# Designing a minibinder for an NHL repeat protein

The binder covers a surface made mostly of β-strands, bordered by arginine-bearing loops, on an NHL repeat-containing protein from unclassified Rotaria.

Target sequence, possibly one domain of the protein: MDENGSLYVTDYGENEVRRYRRGESQGTVVAGGNGSGNRLDQLSSPAYVFVDRDHSVYVSDWRNHRVMKWVEGAKQGIVVADGQGKGNGLTQLSCPEGVVVDQLGTVYVADRWNDLIMRWPKGATQGSVIVGGNGRGEQSNQLNRPFGLSFDRQGNLYVVDNGNHRVQKFNIDSNT

Starting binder, 69 residues: MSIPFKYKIMDLLDEIRDSSPGDVFEGELEDEDENIIYNALIIRQEYGFNIILKSADGKEIYDVQYYLS

Folding the sequences together gives this model.
Amino acid sequence: MDENGSLYVTDYGENEVRRYRRGESQGTVVAGGNGSGNRLDQLSSPAYVFVDRDHSVYVSDWRNHRVMKWVEGAKQGIVVADGQGKGNGLTQLSCPEGVVVDQLGTVYVADRWNDLIMRWPKGATQGSVIVGGNGRGEQSNQLNRPFGLSFDRQGNLYVVDNGNHRVQKFNIDSNT
Amino acid sequence: MSIPFKYKIMDLLDEIRDSSPGDVFEGELEDEDENIIYNALIIRQEYGFNIILKSADGKEIYDVQYYLS
């Protein structure tokens, strides 16, 4: 039996991500925890967390309009998706929520304000829209304040379409 | 979420760790210490689970990642 897993929970008010293992009553800060702000060692209203196979923590740093990567044990994060400040352009990241990262390091992020999902290849300075961006609504190509993301083995993207009170499934080819 | 509820989540997810990436589970989970019932959407990922919890009154929403070793 492998070791039991670890639970990663964002703390919006404390601007940190904590990891909990069995037997821990307080958890361990693994990202942020240096007050609210936009320095690389800070987060501001973090919303969502994803953890990759190397135990790197990806955080949607909501108020800073960016997704940060914190390598295990690091004292500060690296910007992996950057909206260059709050914006409403379809190529800019405004209100990042759910995040998933594939095996190539490509970041997929829900933008709740723009009702779309963006893809940010590793090292990219600009993302692209892969789902939504067709106005807020209930149509199959629309979203309403998307929240959480996940992939299945077949490459389908599950999106928590919060404003429509549903989870939607989109066929996405992660290698395109 | 209370600490005992976090352990309850981990226990549940450990019981289904042999599931395949993309498997989806739905149900209700109760945080007994806070008297909150969550609707849970659980999605198996390659290295763990994503868990989305929403209280019946919509006032509590959590997005949690469980990483399996």

All structures and outcomes here are computed predictions, untested by experiment.

The binder's fourth strand pairs with the target strand containing Ser6 and Tyr8, its first helix lies over target Leu7 and Tyr20, and its other strands reach toward target Phe147 and Ser150. Each mutant alters the reference, meaning the best binder so far, and is compared with it.

## The helix and its neighbouring strand

Problem 1. What does p.Asp14Glu do in the helix?

Solution. It is expected to enhance affinity and becomes the reference. Asp14 forms a salt bridge with target Arg22, whereas the longer Glu14 only grazes target Gly5. Binder Met10 also loses contact with that arginine. These contacts do not explain the gain.

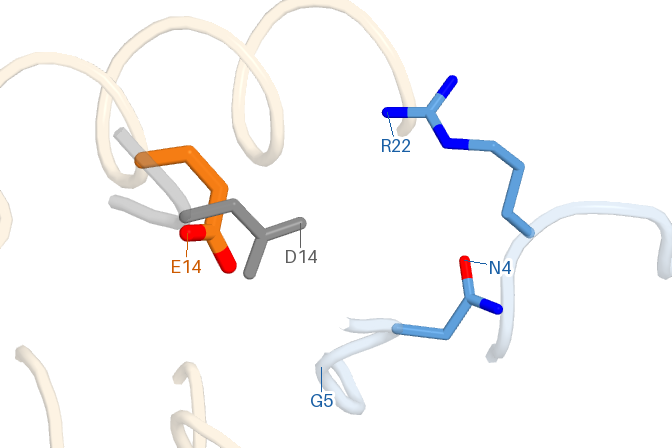
The p.Asp14Glu site, with the old side chain gray, the new one orange, and target Asn4, Gly5 and Arg22 blue. The close-ups each come from a single predicted structure, whose polar contacts are dashed; the text follows the consensus of the predictions, so the two can differ.

Problem 2. How does p.Lys6Glu + p.Tyr66Gly, spanning the helix and fourth strand, fare?

Solution. Predicted affinity falls sharply. In the reference, Lys6 rests against target Leu7 and Tyr20, and Tyr66 covers target Gly5, Ser6 and Leu7. The mutant cannot be placed reliably. Charge reversal, loss of the ring or glycine's flexibility could each contribute.

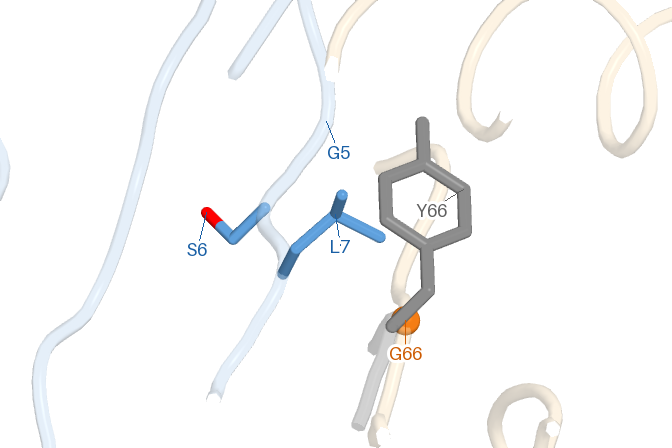
The p.Tyr66Gly site beside target Gly5, Ser6 and Leu7.

Problem 3. What follows from p.Met10Arg + p.Val64Thr in the same two elements?

Solution. The pair is expected to reduce affinity greatly. Met10 normally meets target Leu7, Tyr20 and Arg21, while Val64 meets target Leu7 and Val9. No dependable binding mode emerges, perhaps because both mutations bring polar groups into a largely hydrophobic patch.

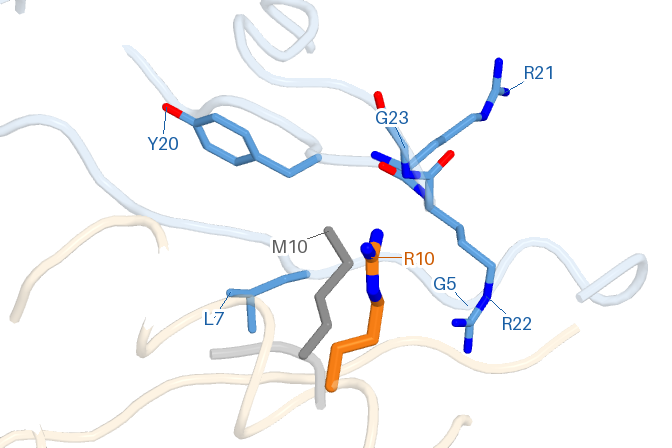
The p.Met10Arg site with target Leu7, Tyr20, Arg21 and Arg22.

## The loops and second strand

Problem 4. What happens when two loop residues become serine in p.Pro21Ser + p.Tyr47Ser?

Solution. Lower affinity is expected. Ser21 keeps proline's contact with target Asp152, but Ser47 cannot reproduce tyrosine's packing against target Arg53. That loss is a plausible cause, although binder Glu46 gains a salt bridge to the same arginine.

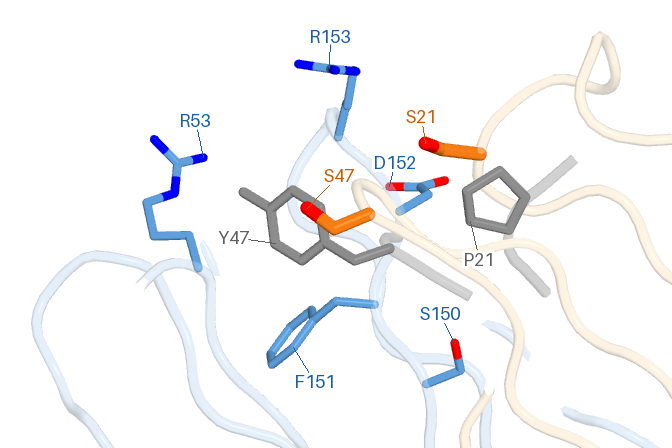
The p.Pro21Ser + p.Tyr47Ser sites with target Arg53, Asp152 and Arg153.

Problem 5. How do the second and fourth strands respond to p.Gln45Phe + p.Tyr66Thr?

Solution. Modelled affinity drops steeply, and the mutant's placement is uncertain. Gln45 touches target Ser150 and hydrogen-bonds to the backbone of target Leu149, a bond that phenylalanine's side chain cannot make. Thr66 lacks the ring that covers target Gly5 through Leu7. Either change could be responsible.

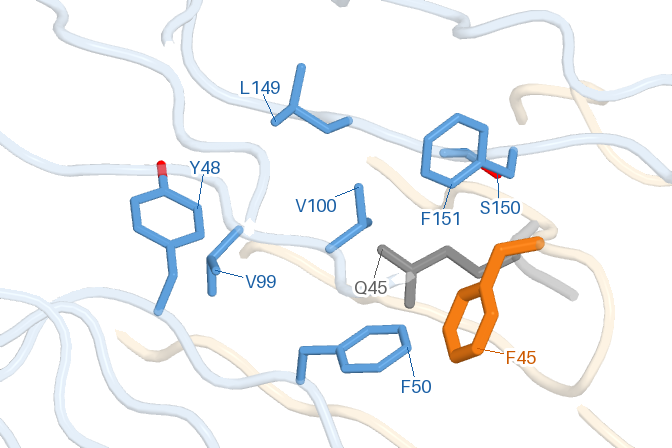
The p.Gln45Phe site with target Phe50, Leu149 and Ser150.

Problem 6. What does an acidic loop residue, p.Tyr47Asp, do?

Solution. It is expected to reduce affinity severely. Despite its complementary charge, Asp47 makes no lasting contact with target Arg53, and binder Asn50 loses its hydrogen bond to target Tyr48. A new salt bridge from binder Glu46 to target Arg153 does not compensate. Together with the serine mutant, this suggests that position 47 needs tyrosine's reach and flat surface.

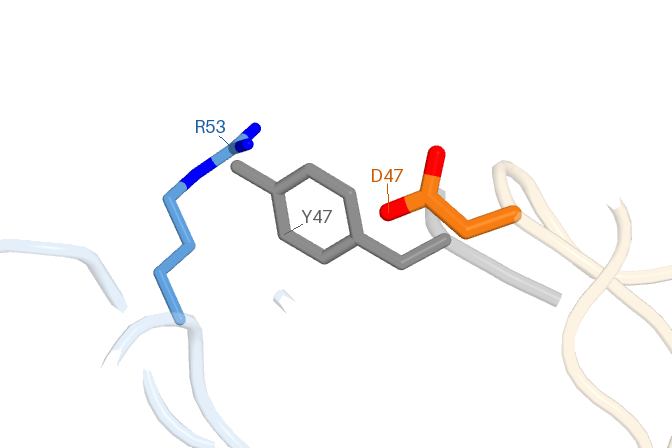
The p.Tyr47Asp site beside target Arg53.

## The paired strand

Problem 7. What is the effect of p.Val64Ile + p.Tyr66Val in the fourth strand?

Solution. A large loss of affinity is predicted. Ile64 still meets target Leu7 and Val9, but Val66 reaches only Leu7, giving up tyrosine's contacts with target Gly5 and Ser6. Binder Ile3 and Met10 also leave target Tyr20. The smaller residue at 66 is a likely contributor, though its effect is not isolated.

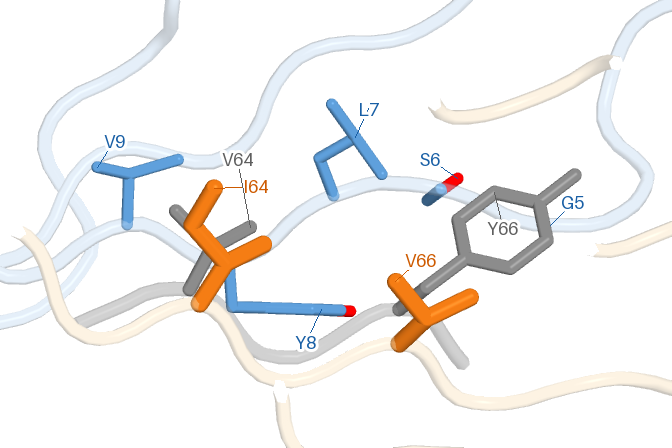
The p.Val64Ile + p.Tyr66Val sites along target Gly5 through Val9.

Problem 8. How does p.Val64Thr behave alone?

Solution. It is expected to reduce affinity. Threonine resembles valine in shape but replaces a methyl with a hydroxyl. It keeps target Val9 and loses target Leu7, while binder Asn50 separates from target Tyr48. This spot appears to prefer a nonpolar side chain.

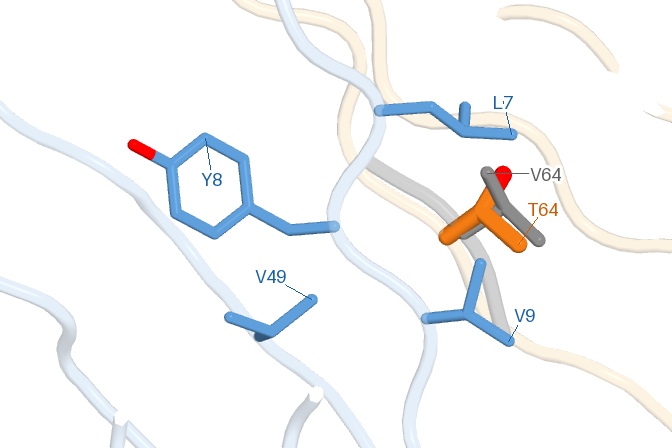
The p.Val64Thr site with target Leu7 and Val9.

Problem 9. What comes of combining loop and strand mutations in p.Pro21Asp + p.Gln65Phe?

Solution. The pair is expected to enhance affinity greatly, and both mutations join Glu14 in the reference. Asp21 stays against target Asp152 and adds a salt bridge to target Arg153. Phe65 retains glutamine's backbone pairing with target Tyr8 and its contacts with target Val49, Phe50 and Val51, hydrophobic neighbours that probably suit a ring better than an amide. This mutant cannot separate the two contributions.

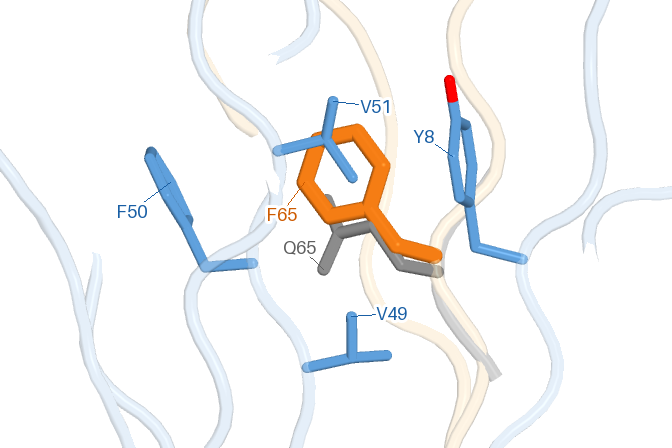
The p.Gln65Phe site with target Tyr8, Val49, Phe50 and Val51.

Problem 10. What does removing a charge from this strand with p.Asp63Met do?

Solution. Predicted affinity is essentially unchanged, so the reference keeps Asp63. Both residues bond through their backbone to target Thr10 and lie against target Ala47 and Tyr48. Reliance on the backbone may explain the tolerance.

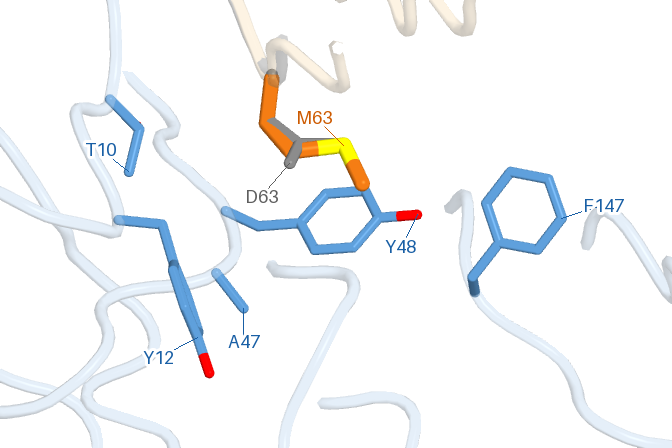
The p.Asp63Met site with target Thr10, Ala47 and Tyr48.

Problem 11. What about removing a hydroxyl with p.Tyr66Phe?

Solution. Affinity is expected to decline. The ring still covers target Gly5, Ser6 and Leu7, although binder Met10 loses target Arg21. The hydroxyl seems to matter, but the local contacts do not show why.

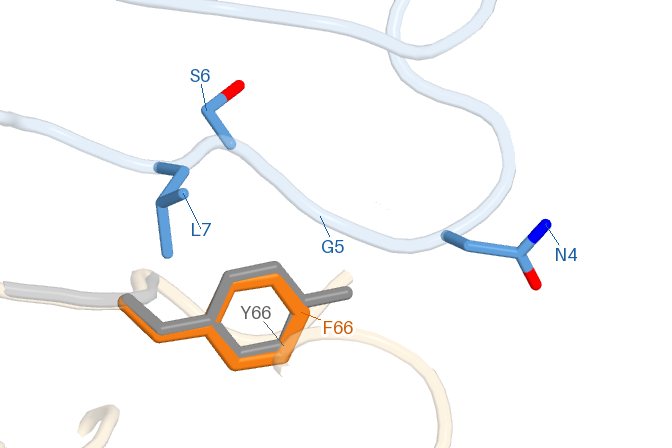
The p.Tyr66Phe site along target Asn4 through Leu7.

## The edges of the interface

Problem 12. How does p.Arg44Asn in the second strand compare?

Solution. This mutation is expected to reduce affinity. Arg44 only brushes target Ser150, whereas Asn44 hydrogen-bonds to it through the binder backbone. Elsewhere, binder Glu14 gains a salt bridge to target Arg22, while binder Asp21 loses target Asp152. These mixed shifts offer no clear cause.

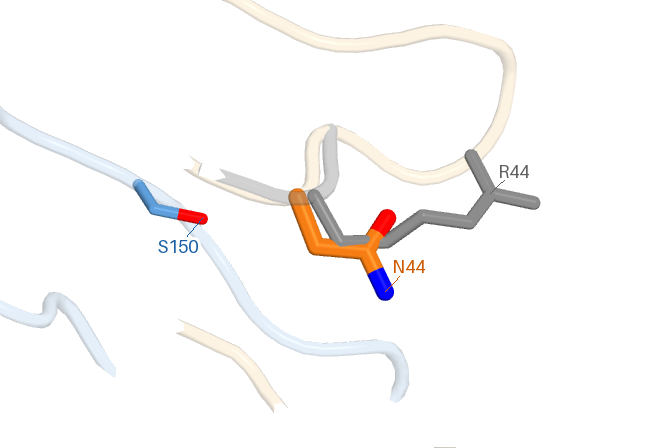
The p.Arg44Asn site beside target Ser150.

Problem 13. What does added bulk in the first and second strands, p.Gly22Ile + p.Gln45Tyr, bring?

Solution. Weaker binding is predicted. Gly22 skims target Ser150, Phe151 and Tyr158, but Ile22 finds no stable partner. Tyr45 stays against target Phe50 and trades glutamine's hydrogen bond to target Leu149 for bonds to Ser150 and the Phe151 backbone. The larger residues may shift the sheet, since binder Asn50 also leaves target Tyr48.

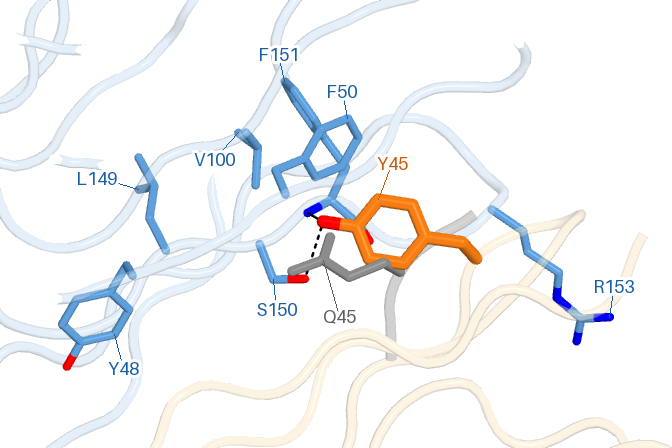
The p.Gln45Tyr site with target Phe50, Leu149, Ser150 and Phe151.

Problem 14. What results from p.Tyr7Phe + p.Ser69Asn, in the helix and at the C-terminus?

Solution. Together they are expected to reduce affinity. Phe7 remains against target Arg22 but lacks the hydroxyl that bonds to the backbone of target Gly23. Asn69 keeps serine's contact with target Asn4 and adds a hydrogen bond to its backbone. The lost bond may outweigh the new one, but neither mutation is tested alone.

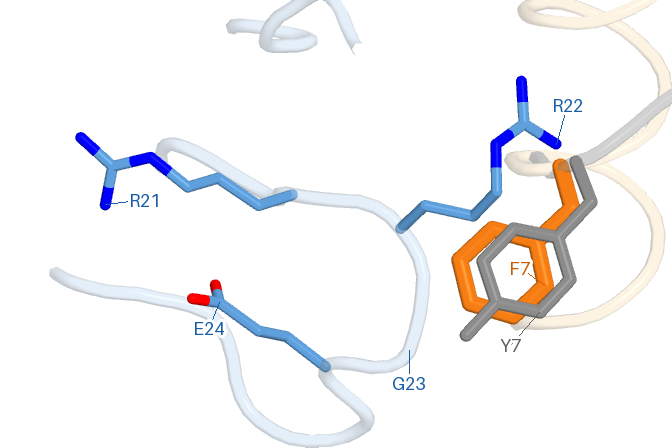
The p.Tyr7Phe site with target Arg22 and Gly23.

Problem 15. How does p.Tyr67Val affect the end of the paired strand?

Solution. Expected affinity goes down. Val67 preserves backbone pairing with target Ser6 and touches target Tyr8 and Val51. It loses tyrosine's packing against target Arg53 and His55 and its hydrogen bond to the Arg53 backbone, probably because it is too short.

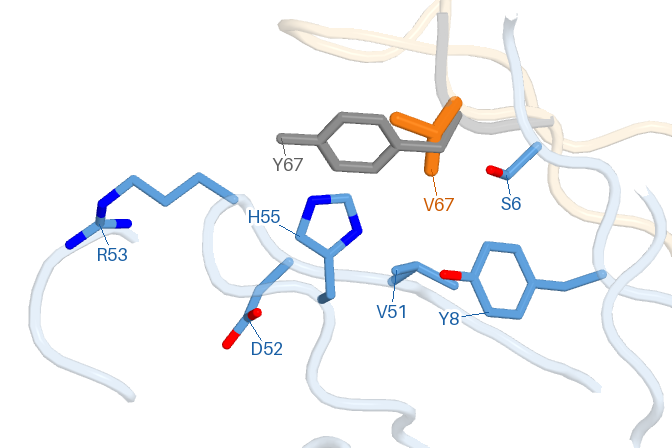
The p.Tyr67Val site with target Ser6, Val51, Arg53 and His55.

Problem 16. What does reversing a loop charge with p.Asp21Arg do?

Solution. Affinity is expected to stay about level, and the reference stands. Arg21 lies against target Asp152 and Arg153, replacing the salt bridge with a close approach of like charges. New hydrogen bonds from binder Gly22, Arg44 and Gln45 to target Ser150 may compensate. The salt bridge thus looks dispensable, which hints at, without proving, a role for Phe65 in the earlier gain.

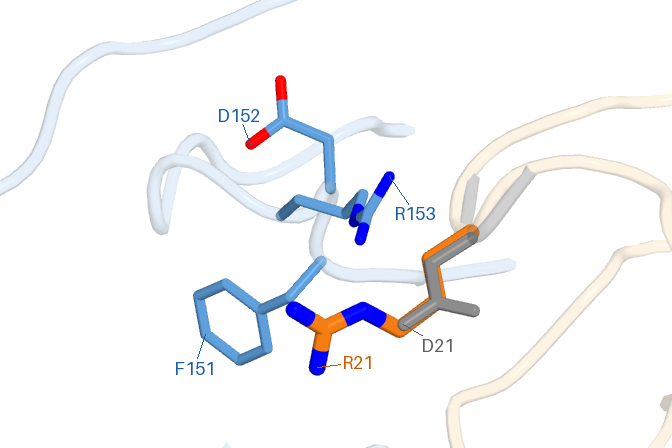
The p.Asp21Arg site with target Phe151, Asp152 and Arg153.

## The whole interface

The best design carries p.Asp14Glu + p.Pro21Asp + p.Gln65Phe and is expected to bind far more strongly than the starting binder, with a confidently predicted interface.

Final sequence: MSIPFKYKIMDLLEEIRDSSDGDVFEGELEDEDENIIYNALIIRQEYGFNIILKSADGKEIYDVFYYLS

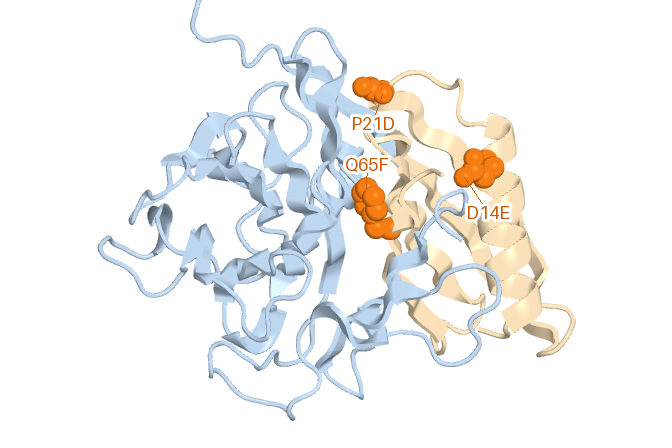
The final complex, with the target pale blue, the binder pale orange and the side chains that differ from the start as orange spheres.

The predictions favor a binder strand that pairs its backbone with target Ser6, Tyr8 and Thr10. Along that strand, they favor nonpolar Val64 against target Leu7 and Val9, tyrosines at 66 and 67, and probably Phe65 against target Val49 through Val51. Binder Tyr47 supplies a broad ring for target Arg53. Evidence for keeping binder Lys6, Tyr7, Met10 and Gln45 is less direct, coming only from double mutants. Binder Glu14 and Arg44 are preferred for unclear reasons, while position 21 accepts aspartate or arginine and position 63 accepts aspartate or methionine.

The same predictions argue against shrinking the interface tyrosines, stripping the hydroxyl from binder Tyr66, or replacing nonpolar residues over target Leu7 with polar ones. An added salt bridge or hydrogen bond is, by itself, a poor guide to predicted affinity on this surface.